Side-chain replacements in a minibinder against a Spirochaetaceae phosphohistidine phosphatase

The target was phosphohistidine phosphatase from a Spirochaetaceae bacterium.

Target sequence: MRHILVVRHAKSEPAEERQGDFVREITETGRRQVSSIAGQIAEMKLVPERVITSDAVRAVQTAELLCRESGFPGEIEENPELYDATEDIYLKLISQSDDRMRCIMIVGHNPAVEAVVERLIGAHKKMRTGFVAVIEADVAGWRDLIDSDSVQLRAMIEPNGMESKGGKTE

Starting binder: GPRRRRRIFRAQIRFFRRLQRESPRFRRNPRFAQRRAFLERRAALDPEEVTEDDVEDVYRVLKRILRALGKRRELAELRAIMR

Here is the predicted structure of the unmutated complex.
Amino acid sequence: MRHILVVRHAKSEPAEERQGDFVREITETGRRQVSSIAGQIAEMKLVPERVITSDAVRAVQTAELLCRESGFPGEIEENPELYDATEDIYLKLISQSDDRMRCIMIVGHNPAVEAVVERLIGAHKKMRTGFVAVIEADVAGWRDLIDSDSVQLRAMIEPNGMESKGGKTE
Amino acid sequence: GPRRRRRIFRAQIRFFRRLQRESPRFRRNPRFAQRRAFLERRAALDPEEVTEDDVEDVYRVLKRILRALGKRRELAELRAIMR
Repeated sequence: MRHILVVRHAKSEPAEERQGDFVREITETGRRQVSSIAGQIAEMKLVPERVITSDAVRAVQTAELLCRESGFPGEIEENPELYDATEDIYLKLISQSDDRMRCIMIVGHNPAVEAVVERLIGAHKKMRTGFVAVIEADVAGWRDLIDSDSVQLRAMIEPNGMESKGGKTE
Repeated sequence: GPRRRRRIFRAQIRFFRRLQRESPRFRRNPRFAQRRAFLERRAALDPEEVTEDDVEDVYRVLKRILRALGKRRELAELRAIMR
């Protein structure tokens, strides 16, 4: 069984005319979101073996904090193509993973992360900042991922324990 | 507040629909297919359930489309909607 953690970066500062979108940083709220979702990932006993992120500052910060919390021993792969990509680039990168790896994390941006999830599970799931789609794939190798019928959403992790089950959040 | 958020969101969706009607490049070019689908998903939301993330996402996606299309006047109009 293989897992994909599709992460939308944490809550970030609003876009400012003096600073470009690329350099926007996560907020203190965003840091708390990362702590919450890291704990939930750990409770599921999921340890990423490959971590890929957009090179936008907020995505790198999200990935770095998640990796610190999970004990990921490798280097985070920053990929500039993910900053303004469609889901095709995300899926290509995941599918090229070493078949010995069982858990892949990818950190990115909407609309692409929602499109990745929809392409893999066949259903639209809304993803706010700090959401993690936990995708479960019964595939022999990563190259089989996109064409497989055995890919499903195991969970949608929301910051602070907020789940997609229709609970009200404030 | 929530009233302002709903008002902005409705204006953004009207803007999106007008862009679809008036720009064959946006409507037909496969390069925008993912962004069109995303905006359609957001357009289907109940305005009462729209969040600040949703408004920011729609703005950012529309802005990127307008830049790719070279539509400076429309970009200024979009920015005015956010006020």

All structures and binding effects came from evaluating computer-generated interfaces, so they were predictions rather than measurements.

1. Our calculations indicated that R79→E was neutral toward complex formation. The binder's R79, in helix 5, had no persistent target contact. The glutamate lay near the like-charged target E17, while binder D53 gained a salt bridge to target K11. The starting design remained the parent.

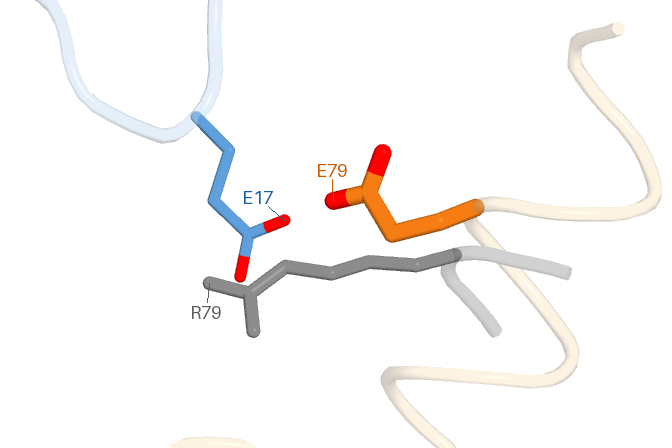
Binder replacement R79→E beside target E17, with the old side chain in gray, the new one in orange and target residues in blue. These views use one predicted model apiece and draw its polar contacts as dashes; only those that persist from model to model count as bonds in the text.

2. The candidate carrying A37→R outperformed the parent in predicted binding. The alanine, in helix 3, had made no lasting contact, and the arginine only grazed target E87 and E118. A positive charge near two carboxylates may have helped even without a salt bridge. This candidate became the parent.

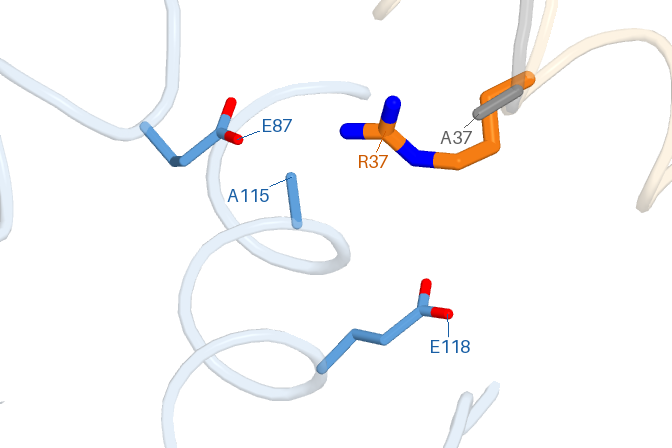
Binder replacement A37→R with target E87, A115 and E118.

3. After E49→M/D54→E, modelled binding fell far below the parent's. The binder's loop residue E49 had brushed target R128, and D54, in helix 4, had formed a salt bridge with target K126. The candidate could not be docked reliably, and the effects of losing one charge and lengthening the other could not be separated.

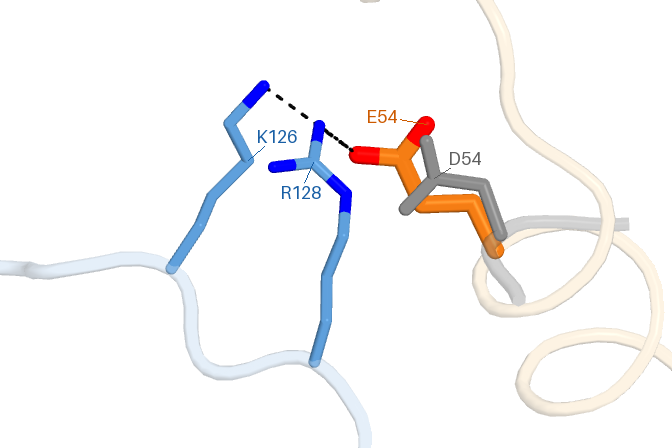
Binder replacement D54→E with target K126 and R128.

4. The replacement F38→H was predicted to destabilize binding severely. In helix 3, the phenylalanine had rested against target N110, P111 and E114. Histidine gave no dependable binding geometry, suggesting that a smaller, more polar ring could not stand in for the phenyl group. It was discarded.

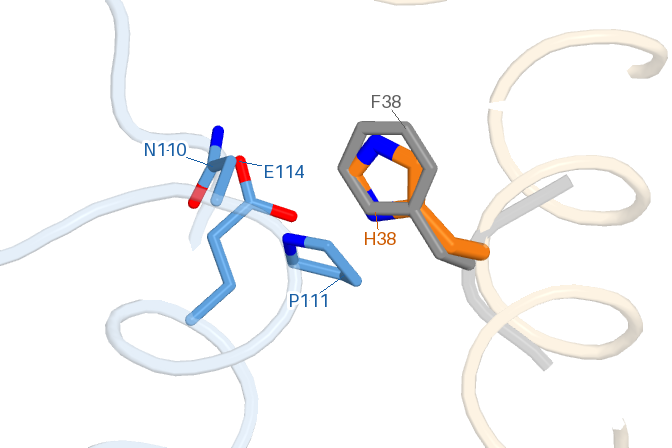
Binder replacement F38→H with target N110, P111 and E114.

5. The calculations indicated that D54→Q strongly disfavored complex formation. Glutamine was longer than aspartate and lacked the charge needed for the salt bridge to target K126. No credible complex emerged, which implied that this position depended on a negative charge, a short side chain or both.

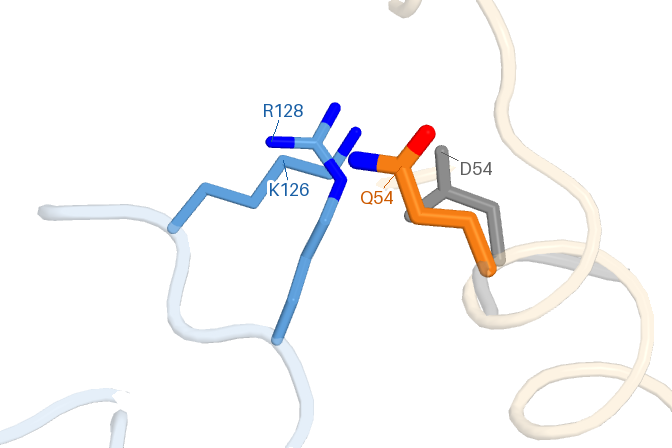
Binder replacement D54→Q, overlaid on the parent's pose, with target K126 and R128.

6. With F38→M/E56→R, the binder was expected to underperform the parent by a wide margin. The pair removed the ring lying on target P111 and reversed a helix 4 charge that had lightly touched target K11. Either lost packing or charge repulsion could have contributed, but the candidate's placement was too uncertain to tell.

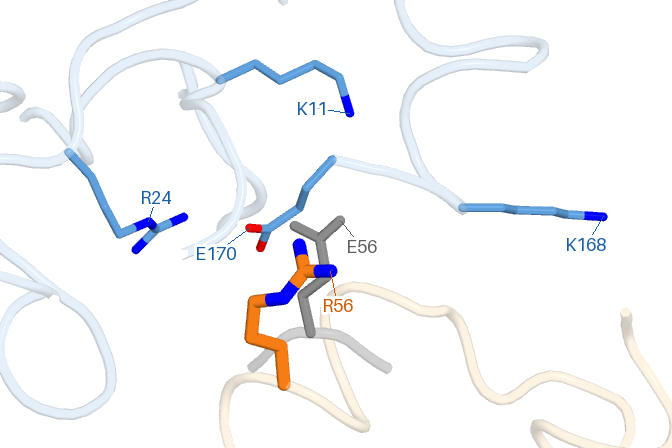
Binder replacement E56→R with target K11, R24, K168 and E170.

7. Per the model, Q34→M moved binding sharply upward. The glutamine, in helix 3, had packed against target T86, P111 and A115 and hydrogen-bonded to target E87. Methionine gave up that bond, kept the packing and also reached target A112. A flexible, nonpolar side chain apparently suited this largely hydrophobic patch better than an amide did. Although binder L45 and D53 lost packing on target K126 and T129, respectively, the candidate became the parent.

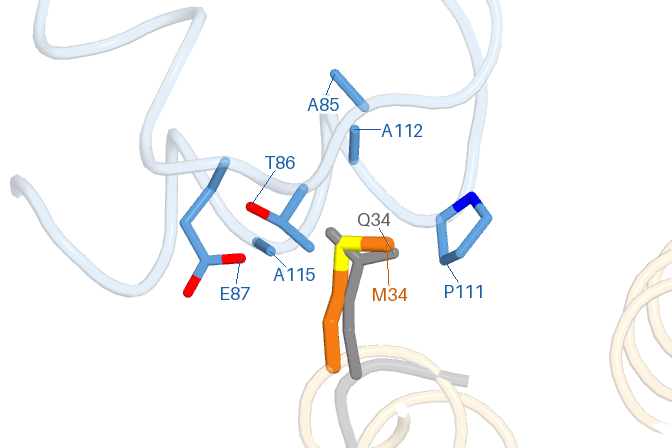
Binder replacement Q34→M with target A85, T86, E87, P111, A112 and A115.

8. For R42→Y/R64→K, the computed verdict was neutral. In helix 3, tyrosine exchanged the arginine's salt bridge to target E114 for a hydrogen bond and packed against target E114, H124 and K126. In helix 4, lysine preserved the salt bridge to target D84. The extra packing may have made up for the lost ion pair. The parent was retained.

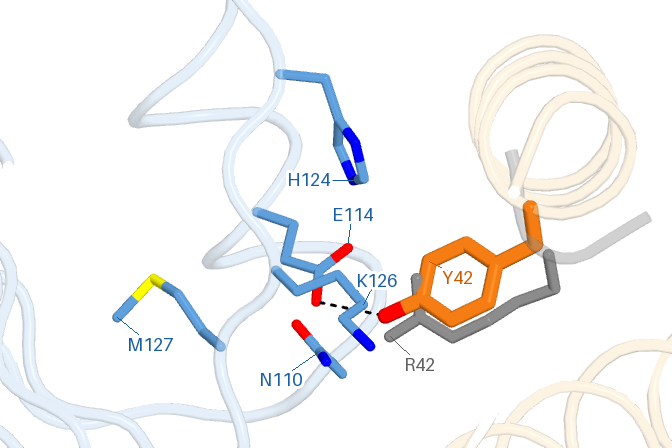
Binder replacement R42→Y with target N110, E114, H124, K126 and M127.

9. We calculated that M34→I/D57→Q greatly disfavored association. Isoleucine touched the same four target residues as methionine. In helix 4, Q57 replaced a salt bridge to target R8 with packing on that arginine and a hydrogen bond to target N110. Binder F38 and V61 also lost contact with target E114 and P111, respectively. The missing charge was a plausible cause, but so was the branched shape of isoleucine.

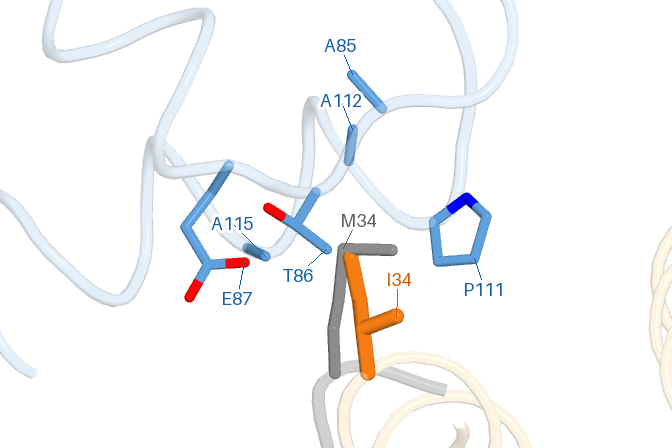
Binder replacement M34→I with target A85, T86, E87, P111, A112 and A115.

10. The candidate bearing R37→S/F38→N fell far short of the parent in predicted binding. Two small polar residues replaced the charge near target E87 and E118 and the ring on target P111, and no trustworthy pose was found. This agreed with the result for F38→H, although the serine might have added to the loss.

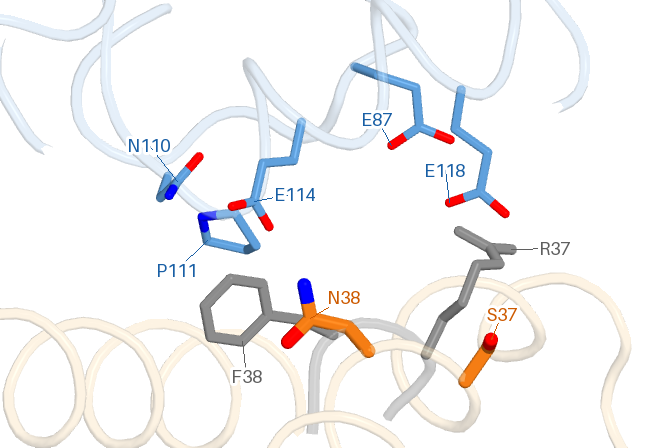
Binder replacements R37→S/F38→N with target E87, N110, P111, E114 and E118.

11. Following R5→L, modelled binding moved neither up nor down. Neither side chain at this helix 1 position kept a steady hold on the target, which probably explained why the charge was dispensable. The leucine was not carried forward.

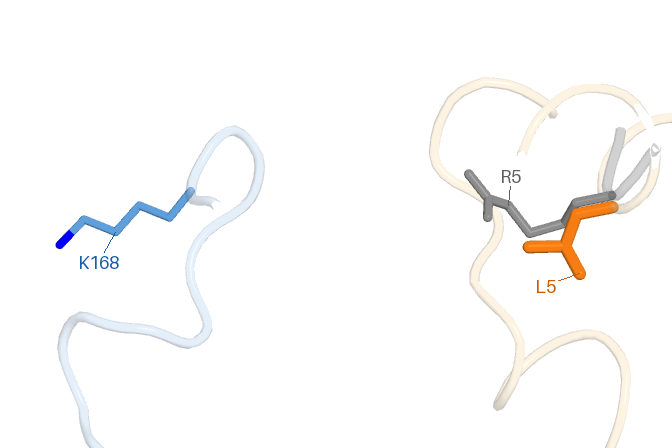
Binder replacement R5→L with target K168.

12. The change M34→F was computed to be strongly destabilizing for binding. Phenylalanine still lay against target T86, P111 and A115 but missed A112. Contacts gained elsewhere, including a hydrogen bond from binder D57 to target N110, did not compensate. The contacts alone hardly explained so large a drop, though a rigid ring may have fitted less well than a flexible chain.

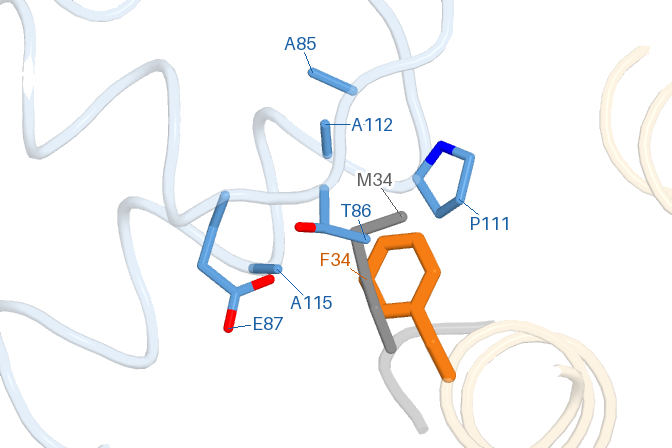
Binder replacement M34→F with target A85, T86, E87, P111, A112 and A115.

13. According to the calculations, R35→M/R37→K neither favored nor disfavored the complex. Position 35, in helix 3, lost its salt bridge to target D84 and merely skimmed target P111. Meanwhile, K37 formed a salt bridge with target E118, and binder R64 added packing and a backbone hydrogen bond at target D84. Gains and losses may have cancelled, and the parent stayed.

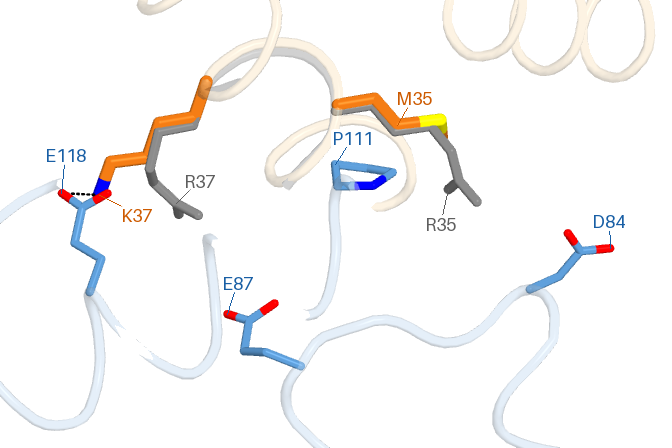
Binder replacements R35→M/R37→K with target D84, E87, P111 and E118.

14. A binder carrying F38→S was predicted to bind much more weakly than the parent. Serine offered little to replace the ring's packing on target N110, P111 and E114, and the model could not place the binder with confidence. As with histidine, the loss pointed to a need for a large nonpolar surface.

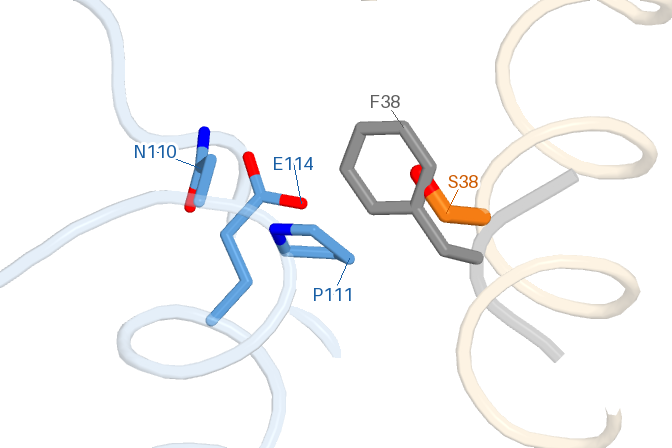
Binder replacement F38→S with target N110, P111 and E114.

15. With F38→M/D57→Q, computed binding dropped steeply. The pair removed both the ring on target P111 and the carboxylate paired with target R8, leaving no well-defined complex. Each replacement had appeared in an earlier unfavorable pair, but neither had been tested alone, so their shares remained unknown.

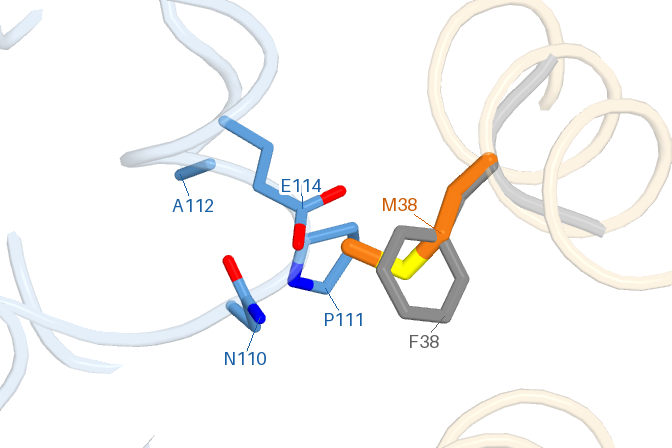
Binder replacement F38→M, overlaid on the parent's pose, with target N110, P111, A112 and E114.

16. The pair L45→E/K71→F was predicted to stabilize binding. Both positions lay in binder loops. L45 had only just reached target K126, whereas E45 formed a salt bridge with it; position 71 had no stable contact before or after. Binder E49 gained a salt bridge to target R128, and binder R35 and D53 gained hydrogen bonds to the backbone of target D84 and S12, respectively. Some packing was lost, including that of binder M34 on target A112. The new polar contacts offered a likely explanation, although neither replacement was isolated. This candidate became the parent.

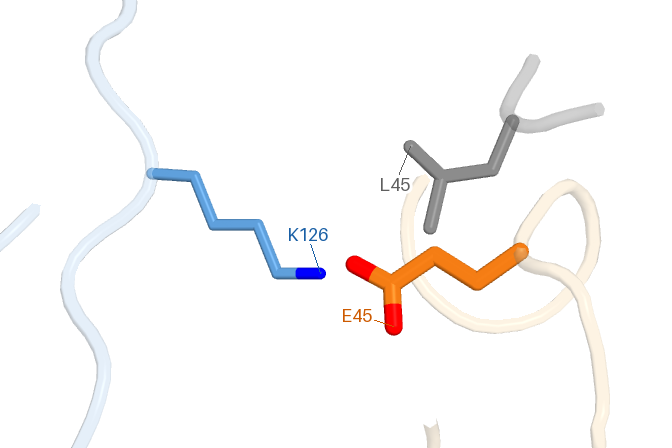
Binder replacement L45→E with target K126.

17. Our calculations showed D54→W to be highly unfavorable for complex formation. In this parent, D54 formed a salt bridge with target R8. Tryptophan packed against target K126 instead, and the binder shifted. Binder E49 lost its salt bridge to target R128, and D53 lost its links to target S12 and R24. A bulky, uncharged ring seemed poorly suited to these basic surroundings, and it was rejected.

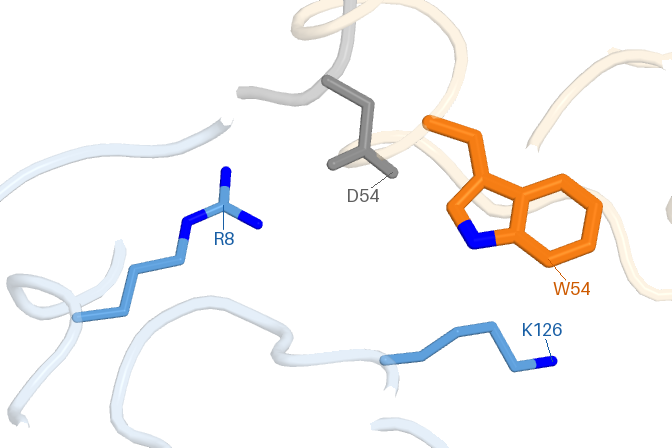
Binder replacement D54→W with target R8 and K126.

The best design overall was candidate 16, which carried Q34→M/A37→R/L45→E/K71→F. It had a confidently modelled interface and was predicted to bind far better than the starting design.

Final binder: GPRRRRRIFRAQIRFFRRLQRESPRFRRNPRFAMRRRFLERRAAEDPEEVTEDDVEDVYRVLKRILRALGFRRELAELRAIMR

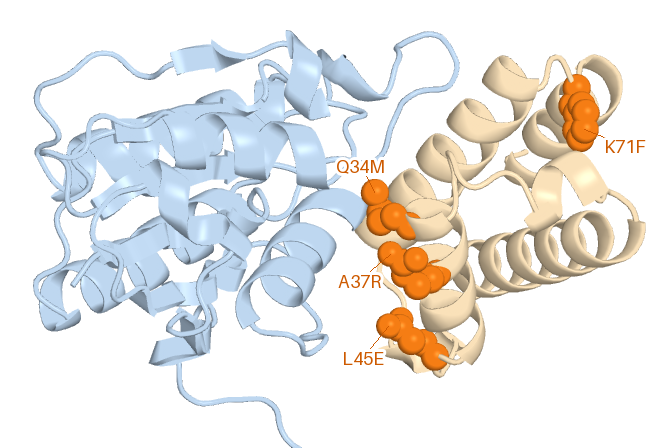
The final complex, with the target in pale blue, the binder in pale orange and side chains that differ from the start as orange spheres.

The predictions favored a binder with nonpolar packing around target P111 and complementary charges on either side. The packing came from a flexible methionine at binder position 34, against target T86, P111 and A115, and a phenylalanine at 38, against target N110 and P111, supported by binder V61.

Toward the target's basic residues, the predictions favored carboxylates: binder D54 and D57 for R8, D53 for R24, E45 for K126 and E49 for R128. Its acidic residues were met by positive side chains: binder R41 and nearby R37 for E118, R42 for E114, and R60 for D21 and D84. Of these pairings, only positions 37 and 54 were probed by single replacements. Binder positions 5 and 79 tolerated change, as did 35, 42 and 64 within the pairs tested.

The predictions argued against phenylalanine at binder position 34, smaller polar residues at 38, and longer, uncharged side chains at 54. Methionine at 38 and glutamine at 57 also appeared best avoided, though that evidence came only from paired replacements.